Client: The target is a DUF1636 domain-containing protein from Burkholderiales.

Target sequence: MTTEVLVCVTCRAAEASREAPRAGRLLFEAIQEKAFCDELPLTVRPIECMSGCSRSCTVAFQAPGKHSYLFGDLVADKDSIKQILDCAQLHATSGDGLLPRDKRPERLQNGLIARLPAPLS

Starting minibinder: SIIETIKMLMLVIGEMPPQRREAGKLIKKIMEAEEKGEDEKRAEEFEREAKEIMKLPGFSVDEMEKLIRRDAREKQTPEGAKDVKELYKRLAN

This is the structural model for those sequences.
């Protein structure tokens, strides 16, 4: 089962230049490029946040039959990109998708916004 | 930037299985150049390599046109989608 990595591409301050790249867009592109080059068995998708981007950047993991996670306070740097993808791979190999805090990479330990159970089937 | 556009084009091309490996190699080469600050100097080299990937056996023009349209819808980035389409047209000529 393939974990989807959802990256919010719309978050930034309301007064930011329309021509400036959004931090979430930059993060999405870097994650997609890294996952593609490393041939990771993950699906990287953009997602539009609602106007609540106060915890940007945000990334979610989801897969059929697994717990879903929403993380915030992420940044578009090389270490964060690696840790996000490492954590997504942990999610992909977990049968129920649970990610105990101490098993998550450092950048994903304290920024958890939400954990949701698998949808009813 | 032309560098981001080349990478986006390679991601689209890489959805065609015969081209996936070579597209990935080019993206990796570009990312390594970005780390060294050499990517913009080497943009023409990267464009030539992208063009060569489009010439490899198994490249499908019909599939490529479909993939470009799908990518534009899925990524929700009209300006990026326009840039990828323009680059593709330039390199395909």
């Amino acid at each position: 089962m393939t974990t989807e990595v959802l990256v919010c591409v719309t978050c930034r301050a309301a007064e930011a230049s329309r021509e400036a790249p959004r931090a979430g867009r930059l993060l999405f592109e870097a994650i997609q490029e890294k996952a593609f080059c490393d041939e990771l068995p993950l699906t990287v998708r953009p997602i539009e946040c609602m106007s609540g981007c106060s915890r940007s950047c945000t990334v979610a993991f989801q897969a059929p039959g697994k717990h879903s996670y929403l993380f915030g306070d992420l940044v578009a740097d090389k270490d964060s990109i690696k840790q996000i993808l490492d954590c997504a791979q942990l999610h992909a190999t977990s049968g129920d998708g649970l990610l105990p805090r101490d098993k998550r990479p450092e950048r994903l330990q304290n920024g958890l916004i939400a954990r949701l159970p698998a949808p009813l089937s | 930037s032309i560098i981001e556009t080349i990478k986006m084009l390679m991601l689209v091309i890489g959805e065609m299985p015969p081209q996936r490996r070579e597209a990935g190699k080019l993206i990796k080469k570009i990312m390594e150049a970005e780390e060294k600050g050499e990517d913009e100097k080497r943009a023409e080299e990267f464009e030539r390599e992208a063009k060569e990937i489009m010439k490899l056996p198994g490249f499908s023009v019909d599939e490529m046109e479909k993939l470009i349209r799908r990518d534009a819808r899925e990524k929700q980035t009209p300006e990026g989608a326009k840039d990828v389409k323009e680059l593709y047209k330039r390199l395909a000529n």

Consultant: Every structure and binding effect here is computed rather than measured.

Client: The first design changes binder Ile27 to Met and Gln76 to Met. Ile27, in helix 2, rests against target Phe36 and Cys37, and loop residue Gln76 against target Glu48. What happens?

Consultant: The pair is a predicted gain and becomes the parent for what follows. Met27 keeps both partners and adds target Glu33, while Met76 has no lasting contact. Binder Glu74 now engages target Arg45 and Pro46. Methionine's flexible reach may help, but neither mutation is tested alone.

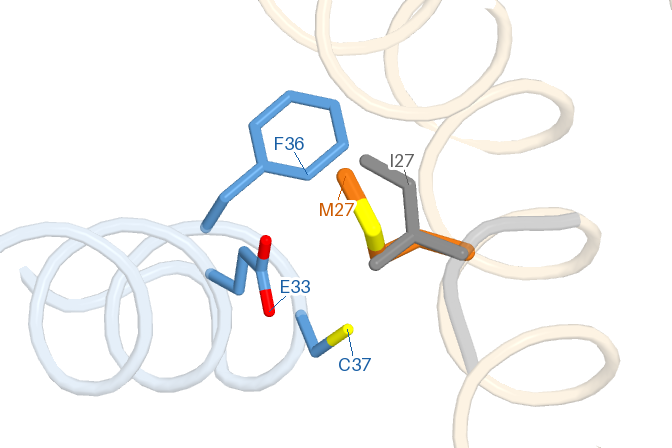
Ile27 to Met beside target Glu33, Phe36 and Cys37, with the old side chain gray, the new orange and target residues blue. The close-ups each come from a single predicted structure, whose polar contacts are dashed; a bond that most other predictions lack is treated as absent in the text.

Client: What about Glu74 to Arg? In helix 4, the glutamate forms that salt bridge to target Arg45 and leans on Pro46.

Consultant: The predicted loss is large. Arginine only grazes target Thr43 through Pro46, probably because attraction to Arg45 turns into repulsion.

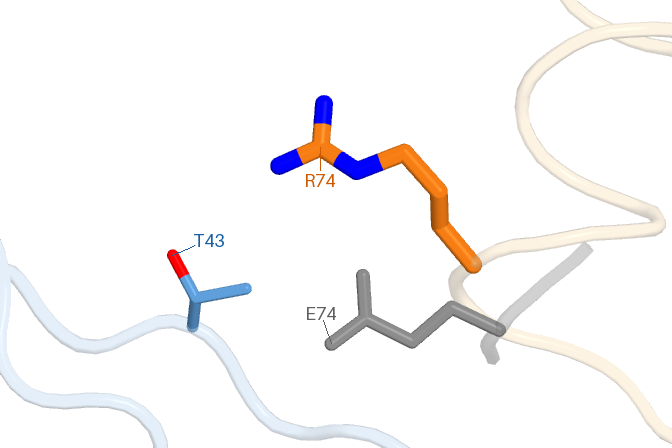
Glu74 to Arg near target Thr43, with the old binder overlaid on the new pose.

Client: Next come Gly14 to Met and Met27 to Ile. Gly14, in helix 1, skims target Phe36; Met27 covers target Glu33, Phe36 and Cys37.

Consultant: This design is far less likely to bind, by the model, and has no reliable placement. Since the starting binder accommodates Ile27, crowding at position 14 is plausible but unproven.

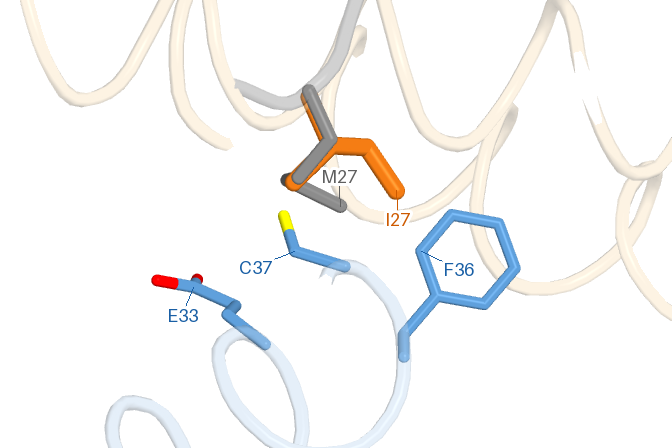
Met27 to Ile, overlaid on the parent's pose, beside target Glu33, Phe36 and Cys37.

Client: And Lys75 to Gln? This helix 4 lysine lies against target Phe28, and its backbone hydrogen-bonds to target Arg25.

Consultant: It is predicted to impair binding. Glutamine keeps the backbone bond and adds a hydrogen bond to target Gln32, but leaves Phe28. Binder Glu74 also loses target Arg45 and Pro46, so the cost may lie partly with that neighbor.

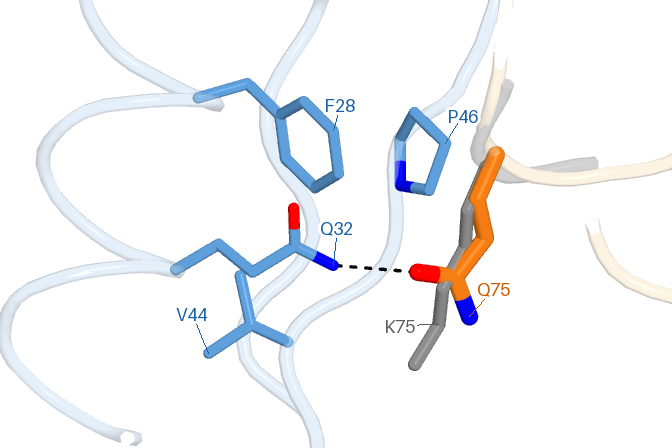
Lys75 to Gln among target Phe28, Gln32, Val44 and Pro46.

Client: How do Glu4 to Arg and Asp62 to Lys fare? Glu4, in helix 1, sits near target Glu29 and Glu33; Asp62, in helix 4, has no regular target partner.

Consultant: They give a better predicted binder, the new parent. Arg4 forms a salt bridge with target Glu29, while Lys62 stays unengaged. Replacing repulsion with attraction is the likely reason, though the mutations are not separated.

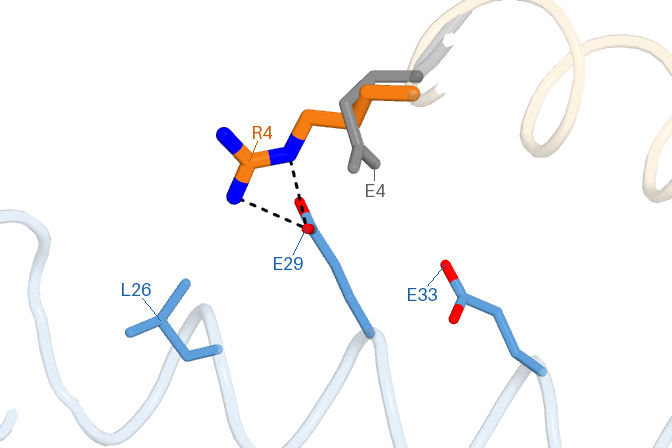
Glu4 to Arg near target Leu26, Glu29 and Glu33.

Client: Now Met10 to Trp with Glu74 to Tyr. Met10, in helix 1, brushes target Phe36, and Glu74 meets target Arg45 and Pro46.

Consultant: Predicted binding falls sharply, and no dependable complex emerges. Tryptophan may be too bulky, and tyrosine cannot form the salt bridge, but there are no contacts to settle the cause.

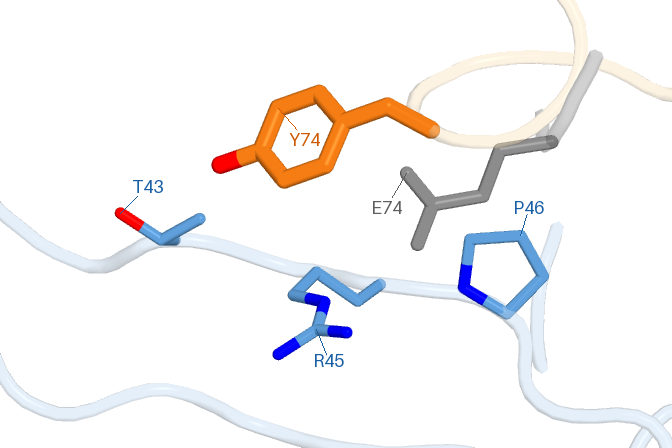
Glu74 to Tyr near target Thr43, Arg45 and Pro46.

Client: What does Gly24 to Arg do? This helix 2 glycine hardly reaches target Phe36 and Cys37.

Consultant: It is predicted to improve binding and is carried forward. Arg24 lies along target Phe36, Cys37 and Glu39, hydrogen-bonding to the Phe36 backbone and forming a salt bridge with Glu39. A long polar side chain seems to fill space that glycine leaves empty, and may also steady the binder's helix.

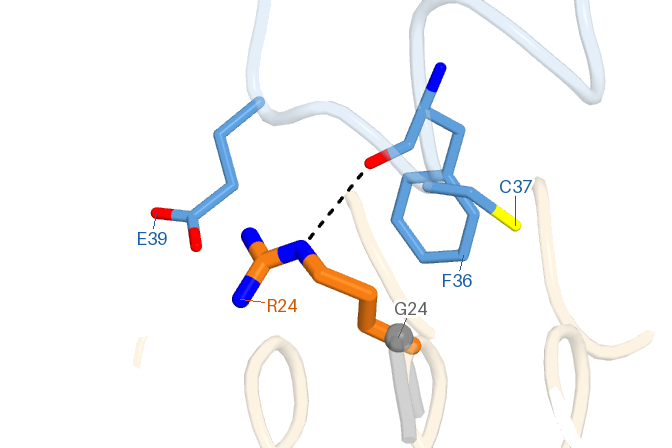
Gly24 to Arg beside target Phe36, Cys37 and Glu39.

Client: Then Glu35 to Gly with Glu74 to Tyr? Glu35, in helix 2, pairs with target Lys78; in this parent, Glu74 only grazes target Pro46.

Consultant: That makes a poorer predicted binder. Gly35 has no stable contact, and Tyr74 remains marginal at Pro46. The missing salt bridge or a looser helix could explain it, though tyrosine may contribute.

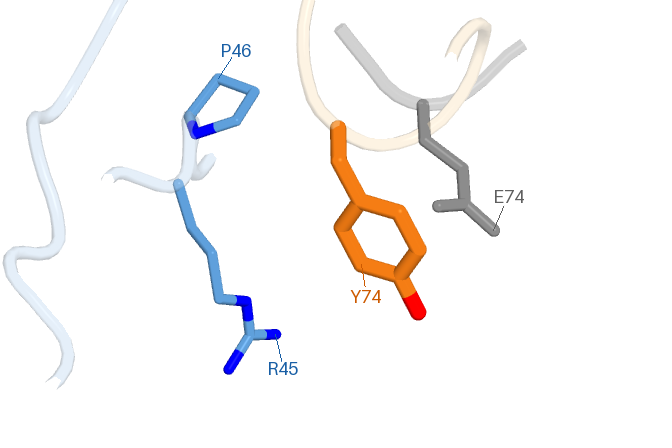
Glu74 to Tyr beside target Arg45 and Pro46.

Client: Consider Arg24 to Met and Lys28 to Met, both in helix 2. Arg24 holds target Phe36, Cys37 and Glu39, and Lys28 also touches Cys37.

Consultant: Together they bring a large predicted loss, leaving the binder's position uncertain. Removing two positive charges and their hydrogen-bonding groups probably suits this acidic surface poorly.

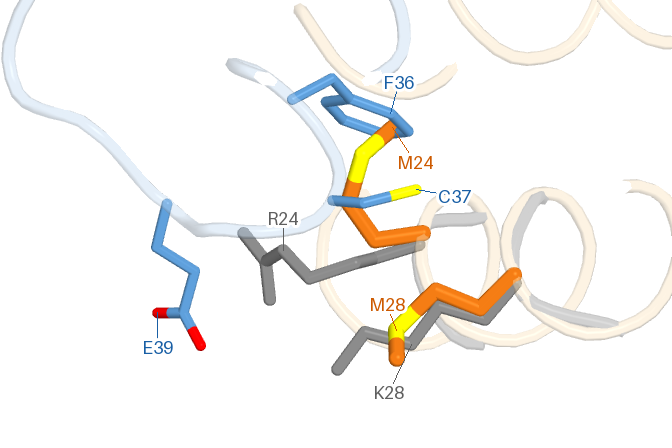
Arg24 to Met and Lys28 to Met, overlaid on the parent's pose, near target Phe36, Cys37 and Glu39.

Client: What of Lys75 to Met and Thr77 to Asn? Lys75 now contacts target Arg25, Phe28 and Pro46, while loop residue Thr77 skims Arg25.

Consultant: Predicted binding is about level, so the parent stays. Met75 preserves the backbone bond and packing, suggesting that lysine's charge is dispensable. Asn77 and binder Met76 engage target Arg25, but binder Arg4 also ends up near that like charge, perhaps offsetting them.

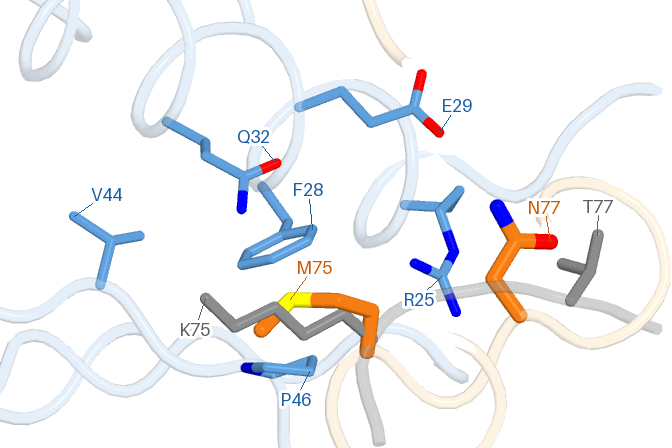
Lys75 to Met and Thr77 to Asn near target Arg25, Phe28 and Pro46.

Client: And Arg24 to Gln alone, where arginine bonds to the target's Phe36 backbone and Glu39 and touches Cys37?

Consultant: The prediction hardly moves, and Arg24 stays. Glutamine keeps the backbone hydrogen bond and lies against Phe36 and Glu39, so these contacts appear to matter more than the salt bridge.

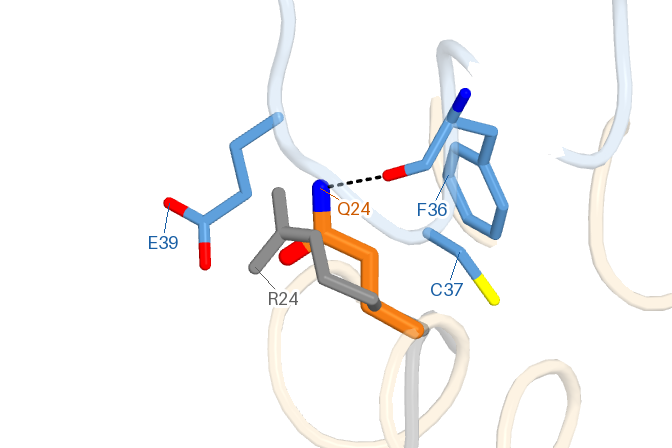
Arg24 to Gln beside target Phe36, Cys37 and Glu39.

Client: Next are Arg20 to Glu and Ala23 to Leu, in helix 2. Arg20 brushes target Phe36, and Ala23 sits against it.

Consultant: By the model, binding becomes much less likely. Both positions keep similar contact with Phe36, but binder Leu11 loses it, and binder Arg24 loses its salt bridge. Leu23 may wedge the surfaces apart, while Glu20 adds negative charge facing an acidic region.

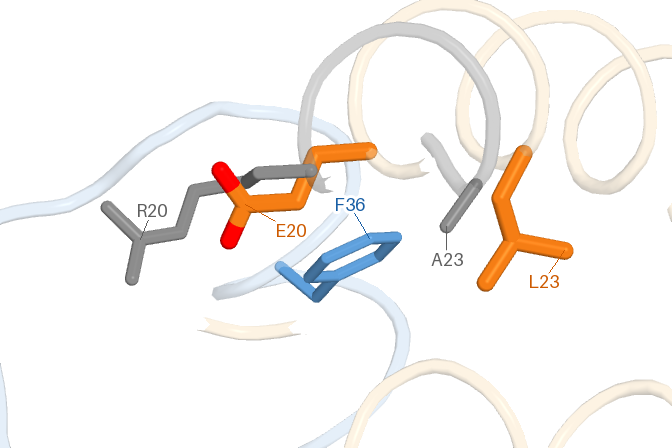
Ala23 to Leu and Arg20 to Glu around target Phe36.

Client: How about Ser1 to Gly with Lys75 to Gln? The terminal serine has no persistent contact; Lys75 meets target Arg25, Phe28 and Pro46.

Consultant: There is no clear predicted change, and neither is kept. Gln75 again trades target Phe28 for Gln32, while retaining Arg25 and Pro46. It may cost less here because this parent has no Glu74 salt bridge to lose.

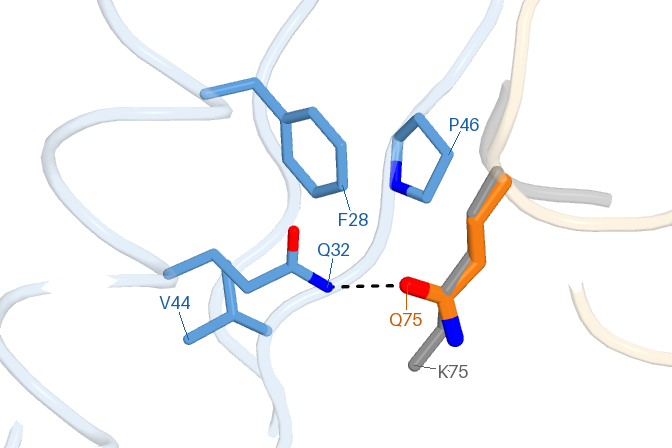
Lys75 to Gln beside target Phe28, Gln32, Val44 and Pro46.

Client: Take Leu11 to Thr and Arg24 to His. Leu11, in helix 1, rests on target Gln32 and Phe36; Arg24 spans target Phe36, Cys37 and Glu39.

Consultant: The result is a predicted loss. Thr11 no longer reaches Gln32, and His24 keeps the backbone bond but loses Cys37 and the salt bridge. Gln24 tolerates those same losses, which points toward the smaller, more polar Thr11 without isolating it.

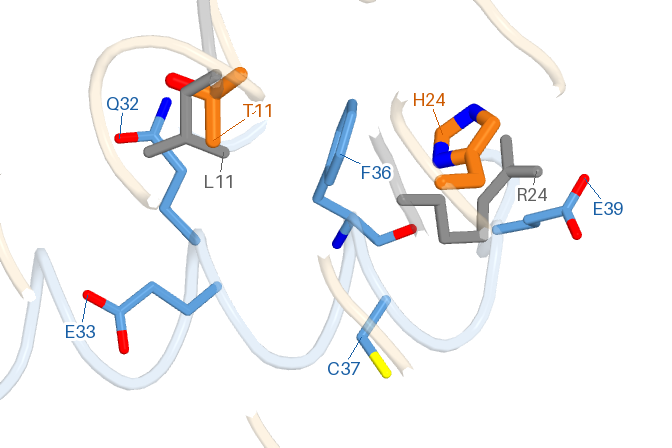
Arg24 to His and Leu11 to Thr near target Gln32, Phe36, Cys37 and Glu39.

Client: What about Arg4 to Phe and Lys7 to Arg? These helix 1 residues form salt bridges with target Glu29 and Glu33, respectively.

Consultant: They are predicted to impair binding. Arg7 keeps its bridge, whereas Phe4 merely rests on Glu29, and binder Met27 and Met31 lose Glu33. Either the missing charge pair or the disturbed packing could be responsible.

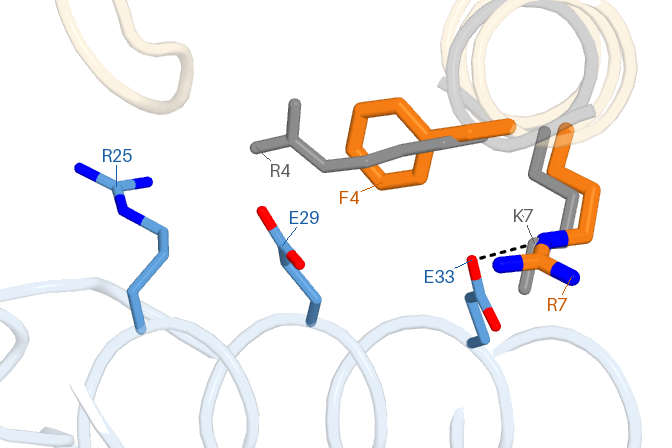
Lys7 to Arg and Arg4 to Phe near target Arg25, Glu29 and Glu33.

Client: Suppose Lys75 to Gln comes with Lys85 to Leu. Lys75 touches target Arg25, Phe28 and Pro46; Lys85, in helix 5, has no consistent target partner.

Consultant: Modelled binding is essentially unchanged, so the parent stands. Gln75 bonds to target Arg25 and Gln32 and keeps Pro46, while Leu85 remains unengaged. The added hydrogen bond may compensate for leaving Phe28.

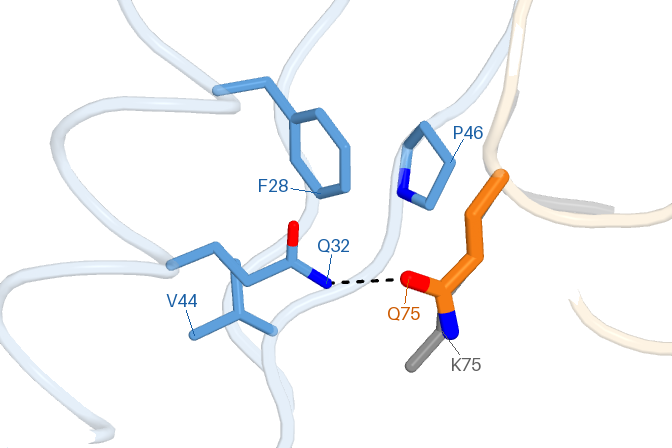
Lys75 to Gln with target Phe28, Gln32, Val44 and Pro46.

Client: And Arg20 to Trp with Ala23 to Leu, where arginine skims target Phe36 and alanine sits against it?

Consultant: This is a far poorer predicted binder. Trp20 finds no lasting contact, Leu23 still meets Phe36, and binder Met27 and Met31 lose target Glu33. Both Leu23 designs fare badly, suggesting tight space, although both also remove Arg20.

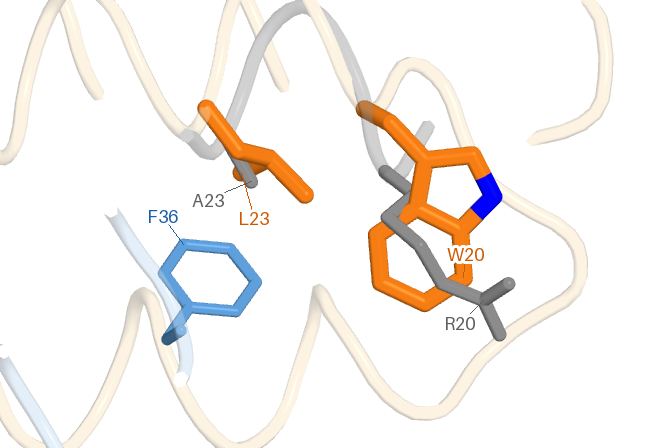
Ala23 to Leu and Arg20 to Trp around target Phe36.

Client: Now Arg24 to Phe and Lys75 to Arg. Arg24 engages target Phe36, Cys37 and Glu39, and Lys75 target Arg25, Phe28 and Pro46.

Consultant: The model makes this design less likely to bind. Phe24 touches Phe36 and Glu39 without polar bonds. Arg75 keeps Arg25 but exchanges its packing for hydrogen bonds to target Gln32 and the Val44 backbone. Losing the hydrogen bond at position 24 is a plausible cause, though either mutation could contribute.

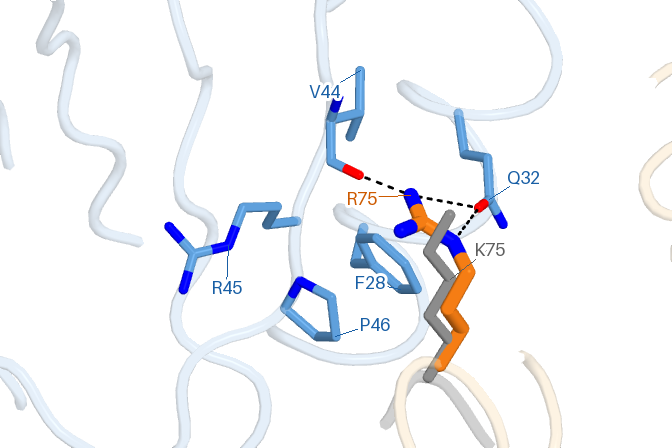
Lys75 to Arg among target Phe28, Gln32, Val44 and Pro46.

Client: What follows from Met31 to Phe and Glu74 to Leu? Met31, in helix 2, lies on target Glu33, and Glu74 just reaches target Pro46.

Consultant: Predicted binding stays about the same, and neither is adopted. Phe31 adds target Cys37. Leu74 nestles among target Val9, Pro46, Ile47 and Glu48, its backbone bonding to Arg25, and binder Arg73 pairs with Glu48. The contacts do not explain why no gain follows.

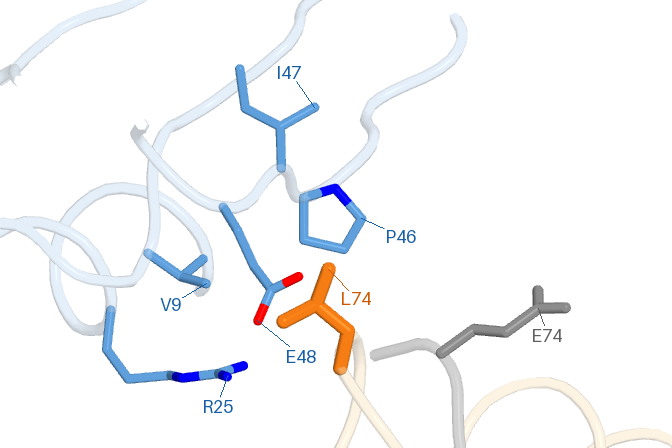
Glu74 to Leu near target Val9, Arg25, Pro46, Ile47 and Glu48, with the old binder overlaid on the new pose.

Client: Which design is best overall?

Consultant: The one combining Glu4 to Arg, Gly24 to Arg, Ile27 to Met, Asp62 to Lys and Gln76 to Met. It is a far better predicted binder than the start, with a confidently modelled interface.

Its sequence: SIIRTIKMLMLVIGEMPPQRREARKLMKKIMEAEEKGEDEKRAEEFEREAKEIMKLPGFSVKEMEKLIRRDAREKMTPEGAKDVKELYKRLAN

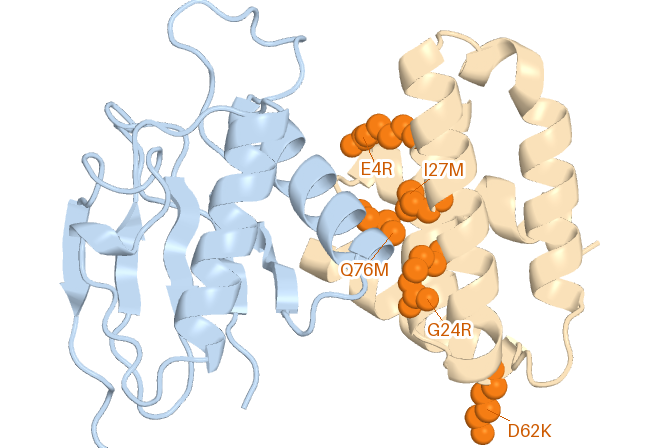
The whole final complex, with the target pale blue, the binder pale orange and side chains that differ from the start as orange spheres.

Client: So what does this target want from a binder?

Consultant: The predictions favor close packing around target Phe36 and Cys37, supplied by binder Leu11, a small Ala23, a flexible Met27 and Lys28. Binder position 24 suits a long hydrogen-bond donor, arginine or glutamine, that reaches the Phe36 backbone. Complementary charges surround this patch: binder Arg4, Lys7 and Glu35 pair with target Glu29, Glu33 and Lys78. Binder position 75 holds target Arg25 through its backbone and accepts lysine, methionine or, in some settings, glutamine.

They disfavor arginine at binder position 74, near target Arg45. With less certainty, because those mutations come in pairs, they also argue against bulk at binder positions 10, 14 and 23, shrinking Leu11, hydrophobic residues at 24, and removing the salt bridges at 4 and 35. Extra contacts alone do not ensure a predicted gain.